Editing a minibinder against an archaeal cupredoxin-like protein

The target is the EfeO-type cupredoxin-like domain-containing protein from Candidatus Bathyarchaeota archaeon.

Target sequence: MSTLGSRKAMLTCRTLGIIASALLVTSVSAAYYSHALPVYNISSVNIPEPCKRSQDSILVIQDGSGFNGSSTHGAPSNPWPKVHVHKGDTVNIIVCNVDKVQAHGFAINHYFDRGTALGPGQMYRLSFIAKDPGSFVIYCVVFCSAHNFMVAELIVT

Starting binder sequence: DEELERELLRLAERYIALKRSGRDDPAEIARIKREIGAVWNRQPLGTVITSPAMRALIALLDMIKGGFELEHIEAQRERYLALAAQ

Co-folded model of the target and the binder:
């Protein structure tokens, strides 16, 4: 083992340490946000552009399958989706009703108690600061055919 | 509707009592969740829920269906009771 090999290994360890730390932080962040509402593919072409993709907002798609297809959730082995944020985060949400017939509702206990009802094809944007830690239900304020599975959870830690 | 409110509250109390007992019978939990679903399926489609107390109660039952932790379900029950007392 040469002195040059020792120096290279030491620099490599520092670089690997920085990369591993960055990867760990990135992985934790990605794993944290992977608990957000499921990504839901939209096949309709007559939907507002923000409903098709969003870079800085949580996208909530409403139709006969619930919130982002939540009709497959609710069993103990597949609980309702959770959105995890940190205390003090700005939470940006875009709600899109892509149902061609039914109105659907959206509310978040505590943070959006007033709620809103969206007609077919309507979009609603909301933003708030998650200043109070806790667990808050996300739910439909309209009795609709999907009400049984229009449930999610906002977790603020 | 007073009848709906009583039915929803009865279901919520039954679930909370079951969870407090520590006897988390999966079959009984599933039956309670199916009964909540049956209540939802009977509602007139398109009805907007406007009462704050009623929204809190519906949210409570939705939390139960969602499998929220008992601590949060009990807190939501207290929120409902406070609103209903207004």
């Amino acid at each position: 083992m040469s002195t040059l090999g020792s120096r290279k290994a030491m620099l490599t360890c520092r670089t690997l340490g920085i990369i591993a730390s960055a990867l760990l932080v990135t992985s934790v962040s990605a794993a944290y946000y992977s608990h957000a509402l499921p990504v839901y593919n939209i096949s309709s072409v007559n939907i507002p552009e923000p409903c098709k993709r969003s870079q800085d907002s949580i996208l909530v798609i409403q139709d006969g399958s619930g919130f982002n297809g939540s009709s497959t959730h609710g069993a103990p082995s597949n609980p309702w989706p959770k959105v995890h944020v940190h205390k003090g985060d700005t939470v940006n949400i875009i709600v899109c009703n892509v149902d061609k017939v039914q109105a659907h509702g959206f509310a978040i206990n505590h943070y959006f108690d007033r709620g809103t009802a969206l007609g077919p094809g309507q979009m609603y944007r909301l933003s708030f600061i998650a200043k109070d830690p806790g667990s808050f239900v996300i739910y439909c304020v309209v009795f609709c055919s999907a009400h049984n599975f229009m449930v999610a959870e906002l977790i603020v830690t | 509707d007073e009848e709906l409110e009583r039915e929803l509250l009865r279901l919520a109390e039954r679930y909370i009592a079951l969870k407090r007992s520590g006897r988390d019978d999966p079959a009984e939990i599933a039956r309670i969740k199916r009964e909540i679903g049956a209540v939802w399926n009977r509602q007139p489609l398109g009805t907007v829920i406007t009462s704050p107390a009623m929204r809190a109660l519906i949210a409570l039952l939705d939390m139960i269906k969602g499998g929220f932790e008992l601590e949060h379900i009990e807190a939501q029950r207290e929120r409902y009771l406070a609103l209903a007392a207004q």

All structures and binding changes here are computed predictions, not laboratory measurements.

The first mutant combines W40T and D62I. Binder W40, in helix 2, rests against the target's F143, H147 and N148, while binder D62, in helix 3, hydrogen-bonds to that same H147. Predicted affinity is lower. The threonine still touches target F143 and H147 and bonds to N148, and the isoleucine meets target Y139 and V151, but backbone bonds to the target's W80 and N148 disappear. Losing either the broad ring or the aspartate's bond could be responsible.

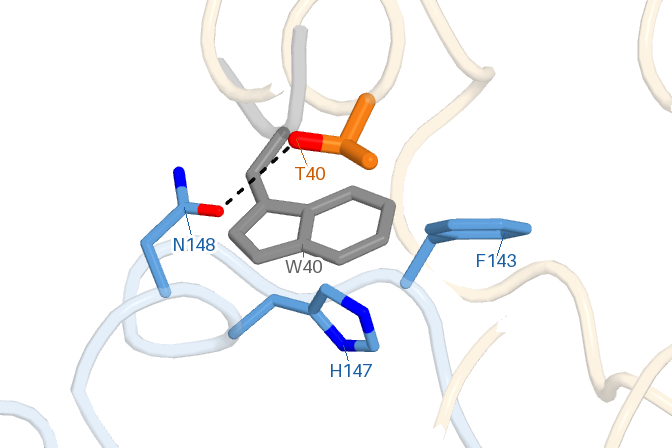
W40T beside target F143, H147 and N148, with the old side chain gray, the new one orange and target residues blue. Dashes in these pictures mark polar contacts in a single prediction; the discussion ignores those that don't recur across predictions.

Still on the starting baseline, L45M changes a loop leucine touching target C144, and D62R replaces the aspartate bonded to target H147. The pair is computed to be strongly unfavorable. Methionine keeps the leucine's contact, and arginine reaches target Y139 and V151 while bonding to H147. Binder G37 loses its backbone bond to target N148, so perhaps fitting the long arginine disturbs its surroundings.

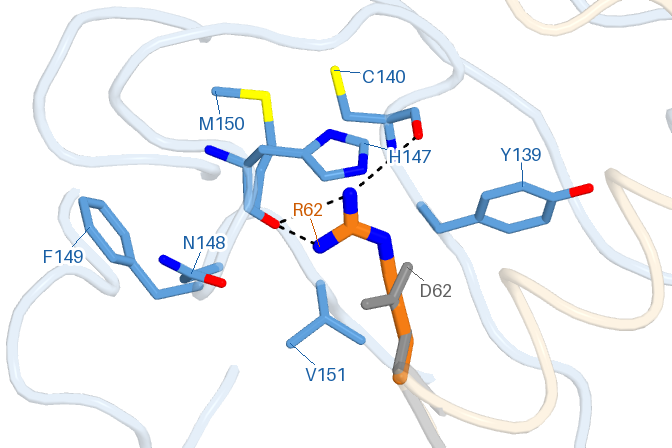
D62R among target residues including Y139, H147 and V151.

G67D alters a loop glycine that has no stable contact with the target. This edit is predicted to be advantageous and enters the baseline. The aspartate finds no steady partner either, so contacts do not explain the gain, though replacing glycine may make the loop less flexible.

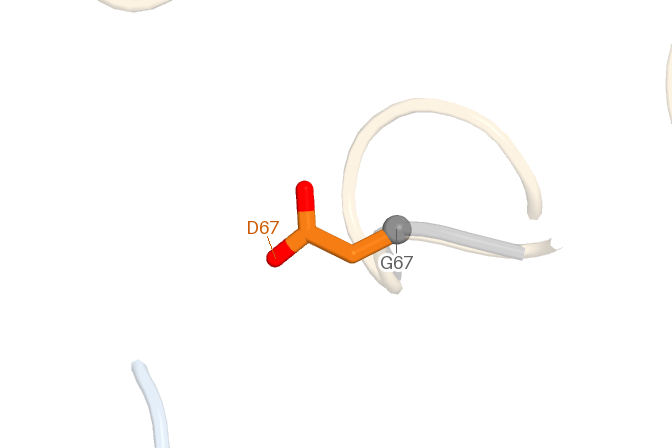
G67D, with no target residue near enough to draw.

Next door, F68Y adds a hydroxyl to a loop ring lying against the target's F136, V137 and E153. Predicted affinity is far lower. Tyrosine retains target V137 and E153 and bonds to the backbone of A152, but loses F136. This strand surface probably suits a plain nonpolar ring, with little room for a polar tip.

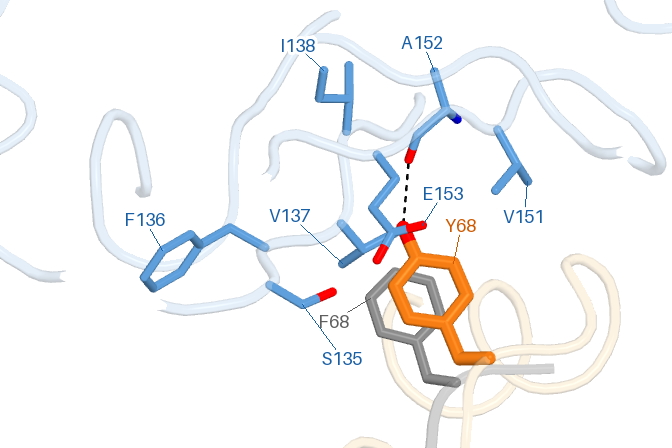
F68Y near target F136, V137, A152 and E153.

The next mutant pairs L45Q, at the leucine touching target C144, with H72V, at a helix 4 histidine touching target S135. By the model it is more likely to bind, and both edits are kept. Glutamine spans target C144 and S145, valine only grazes target S135, and binder M63 gains target N109. A polar side chain may suit the serine-bearing target loop, but neither edit is tested alone.

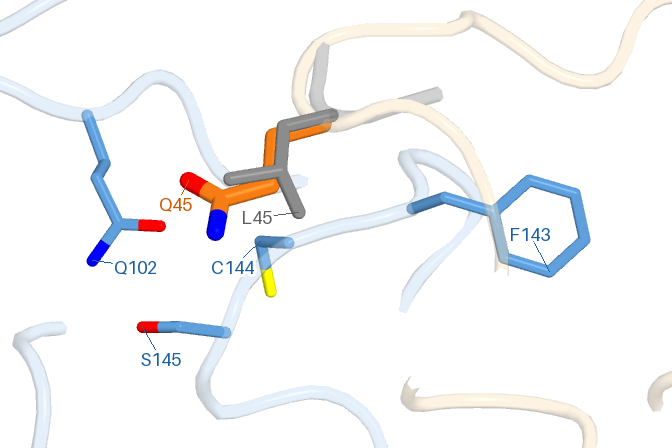
L45Q beside target Q102, F143, C144 and S145.

Q45I replaces that glutamine on target C144 and S145, while F68M removes the ring now covering target S135, F136, V137 and E153. The combination is predicted to be very damaging. Isoleucine preserves the glutamine's contacts, whereas methionine loses target F136 and V137. That makes the missing ring the likelier cause, since a flexible chain cannot offer the same flat face.

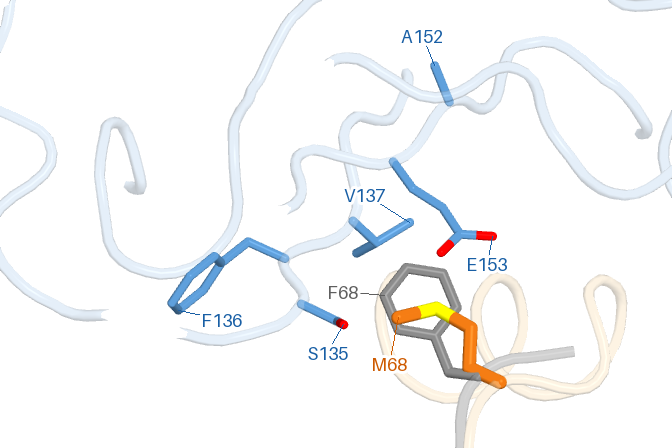
F68M with target S135, F136, V137, A152 and E153.

R55N comes with F68L. Binder R55, in helix 3, bonds to the backbone of target D113 and R114 and leans on V141, and binder F68 covers its strand patch. This mutant is much less likely to bind, by the model. The asparagine bonds to the target's D113 backbone and, through its own backbone, to Y139, but loses R114 and V141. Leucine reaches only target E153. Both replacements may simply be too short.

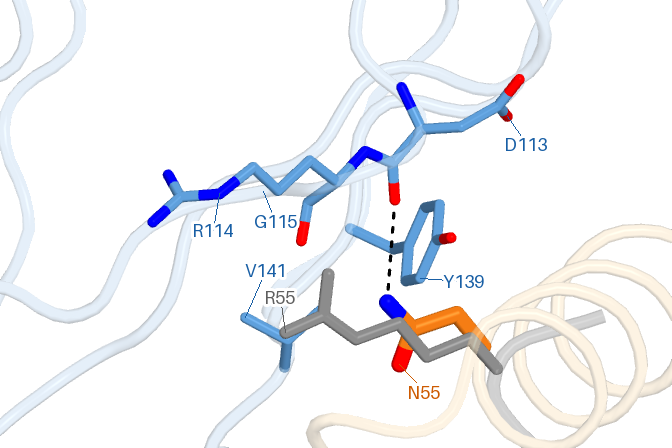
R55N near target D113, R114, Y139 and V141.

I49R and G66S are tried together. The binder's loop residue I49 pairs backbones with target V141 and nestles against V141 and F143, while binder G66, in helix 3, just brushes target W80 and V151. The result is computed to be highly unfavorable. The model cannot place this binder reliably, so there are no new contacts to read. A charge on a hydrophobic patch, or crowding where glycine sat, could be the reason.

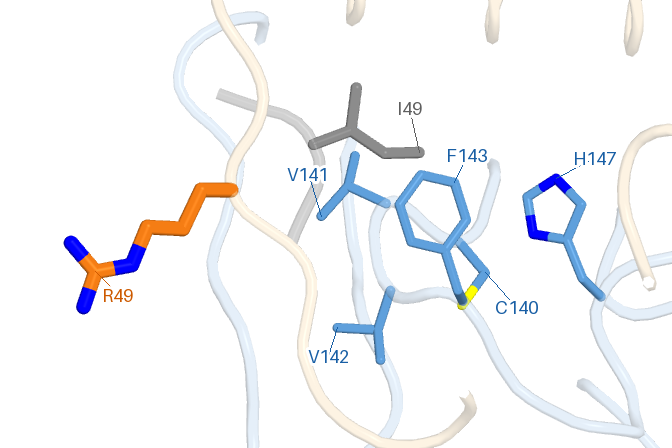
I49R with target residues including V141, V142 and F143.

F68S exchanges the ring on the target's strands for serine, and V72Q lengthens the valine skimming target S135. Predicted affinity is sharply lower. Serine holds no lasting contact, and glutamine remains at the fringe of target S135. Leaving the target's F136 and V137 without the ring is again the likely cost.

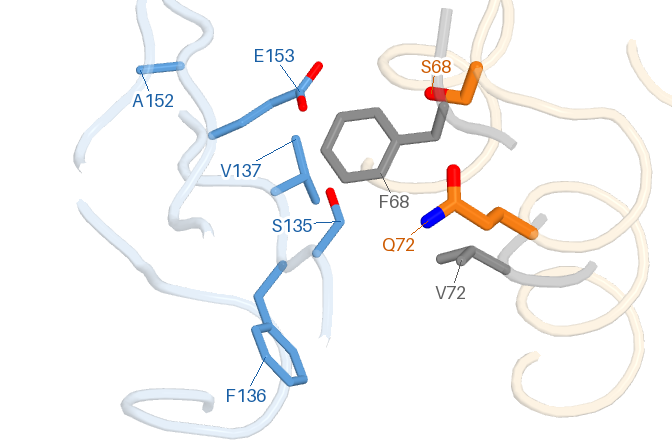
F68S and V72Q near target S135, F136, V137 and E153.

E71S changes a helix 4 glutamate with no steady target partner. It is predicted to be tolerated, with essentially no change, and the baseline stays. Serine also makes no stable contact, suggesting that this charge matters little to the interface.

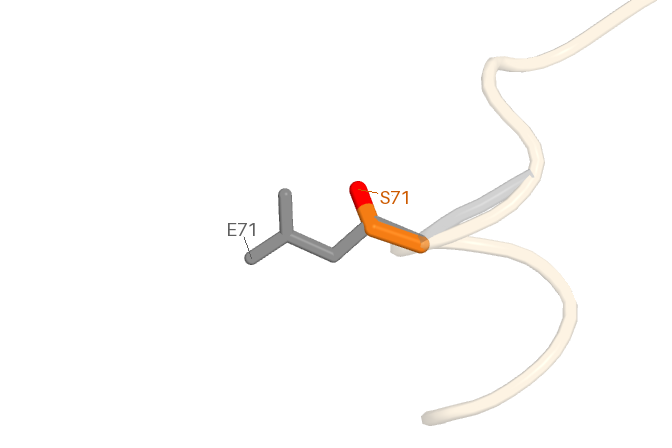
E71S, with no target residue close enough to show.

D62Y and F68R replace the aspartate, now resting on target Y139 and V151, and the ring over target F136 and V137. Together they are predicted to be severely damaging. Tyrosine touches target V137, Y139 and V151 and bonds to H147, but arginine offers only a hydrogen bond to target S135. Bonds involving the backbone at target D113 and W80 also vanish. Whatever the tyrosine contributes, it apparently cannot offset these losses.

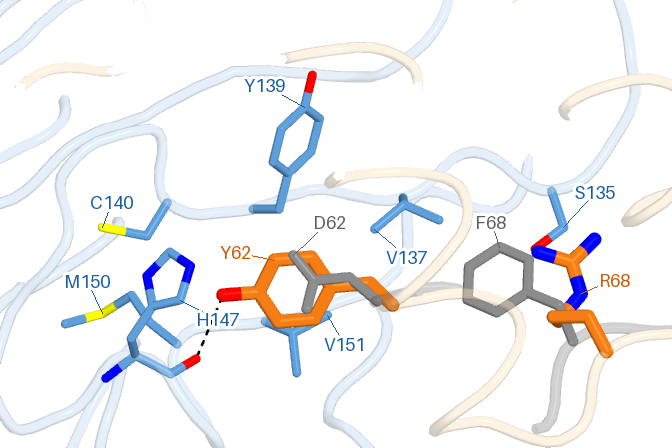
D62Y and F68R among target S135, V137, Y139, H147 and V151.

W40F puts a smaller aromatic where tryptophan meets target F143, H147 and N148. Predicted affinity is about the same, so tryptophan stays. Phenylalanine reaches the same partners, although binder Q45 slips off target C144. A single ring seems sufficient here.

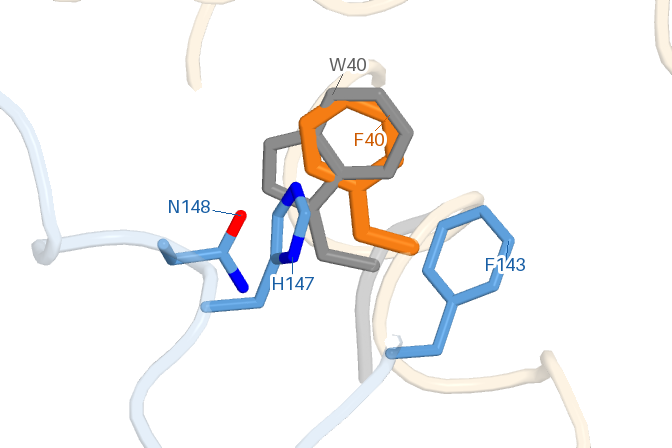
W40F against target F143, H147 and N148.

Q45N shortens the loop glutamine lying along target C144 and S145. By the model this mutant is about as likely to bind, and it is not adopted. Asparagine keeps target C144 and bonds to Q102 and the S145 backbone. Such bonds may only repay the cost of displacing water.

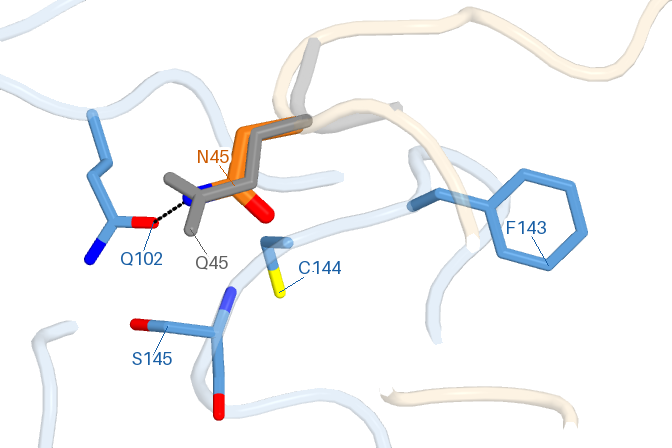
Q45N beside target Q102, C144 and S145.

I58S and D62H sit a turn apart on helix 3, where the isoleucine touches target Y139 and F143 and the aspartate touches target Y139 and V151. The pair is computed to be favorable and joins the baseline. Serine makes only glancing contacts, while histidine fits against target Y139, H147 and V151 and bonds to the H147 backbone. Binder R55 gains a backbone bond to target Y139. Arginine and tyrosine at binder position 62 make similar contacts in poorer mutants, so these contacts alone guarantee nothing. Histidine's compact ring may fit better, perhaps using room freed by the serine.

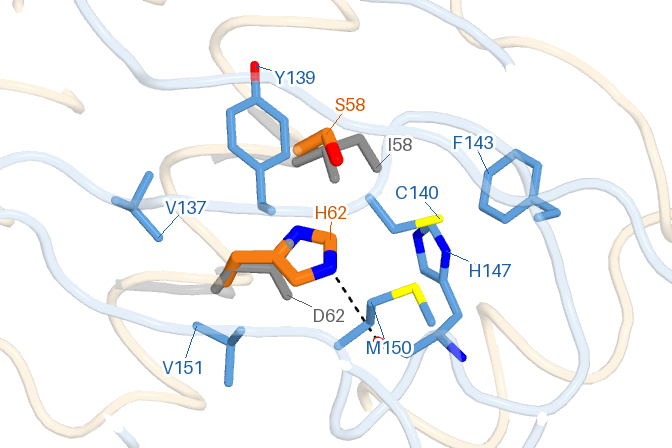
I58S and D62H near target Y139, F143, H147 and V151.

N41G removes a helix 2 side chain bonded to target N148, and S58Y enlarges the serine lightly touching target Y139, C140 and H147. Predicted affinity is lower than the baseline's. Tyrosine reaches target F143, but binder L4 loses its contact with that ring, and glycine has no steady partner. The missing bond, a less stable helix or crowding could each contribute.

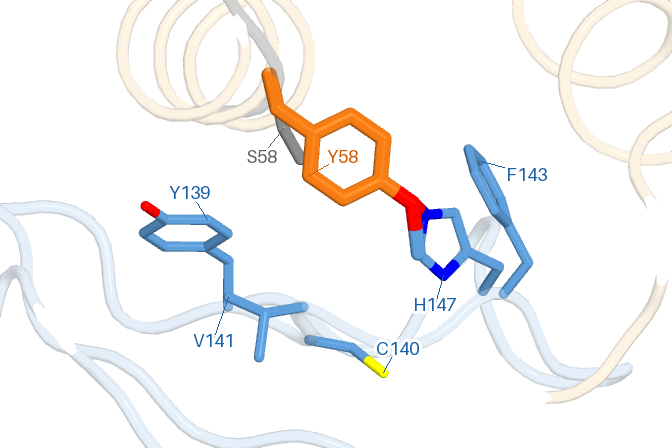
S58Y beside target Y139, V141, F143 and H147.

M63Y changes the helix 3 methionine on target N109 and V137, alongside F68Y at the ring on the target's strands. This mutant is computed to be strongly unfavorable. Binder Y63 bonds to target N109 and the backbone of S135 and V137, but binder Y68 loses target F136 and V137 while bonding to E153. Binder H62 also lets go of target H147. Since F68Y alone fares badly on an earlier baseline, it may account for the drop, leaving M63Y unresolved.

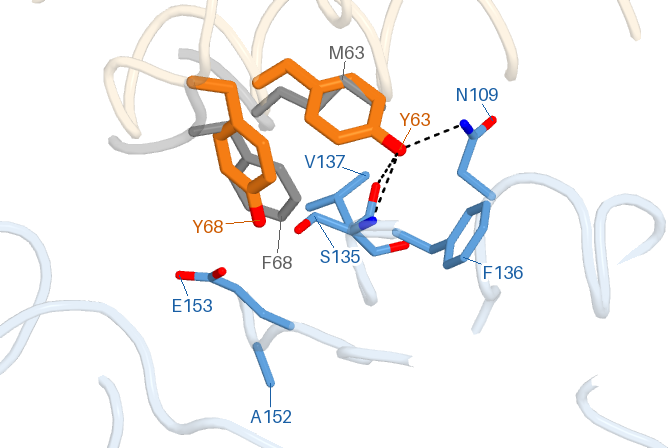
M63Y and F68Y near target N109, S135, F136, V137 and E153.

The best design carries L45Q, I58S, D62H, G67D and H72V, and its predicted affinity is far higher than the starting design's. In its confidently modelled complex, binder D67 now hydrogen-bonds to target W80.

Final binder sequence: DEELERELLRLAERYIALKRSGRDDPAEIARIKREIGAVWNRQPQGTVITSPAMRALSALLHMIKGDFELEVIEAQRERYLALAAQ

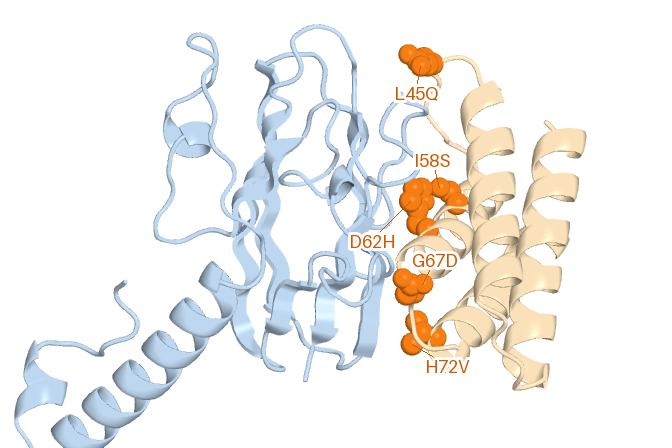
The final complex, with the target pale blue, the binder pale orange and the changed side chains as orange spheres.

Against this target, the predictions most clearly favor phenylalanine at binder position 68, covering target F136 and V137. Every mutant replacing it has much lower predicted affinity, although only tyrosine is tested alone. They also favor an aromatic at binder position 40 against target F143, H147 and N148, and keeping the binder loop of G46, T47 and hydrophobic I49, which pairs backbones with target V141 and F143.

Elsewhere on the binder, the predictions favor histidine at 62 together with serine at 58, aspartate at 67, and an amide at 45 with valine at 72, while position 71 accepts glutamate or serine. They support keeping the hydrogen-bonding side chains of binder N41 and R55, and avoiding arginine at 49 or 62, though that evidence comes from paired edits. Above all, they discourage giving up well-fitted nonpolar contact for extra hydrogen bonds.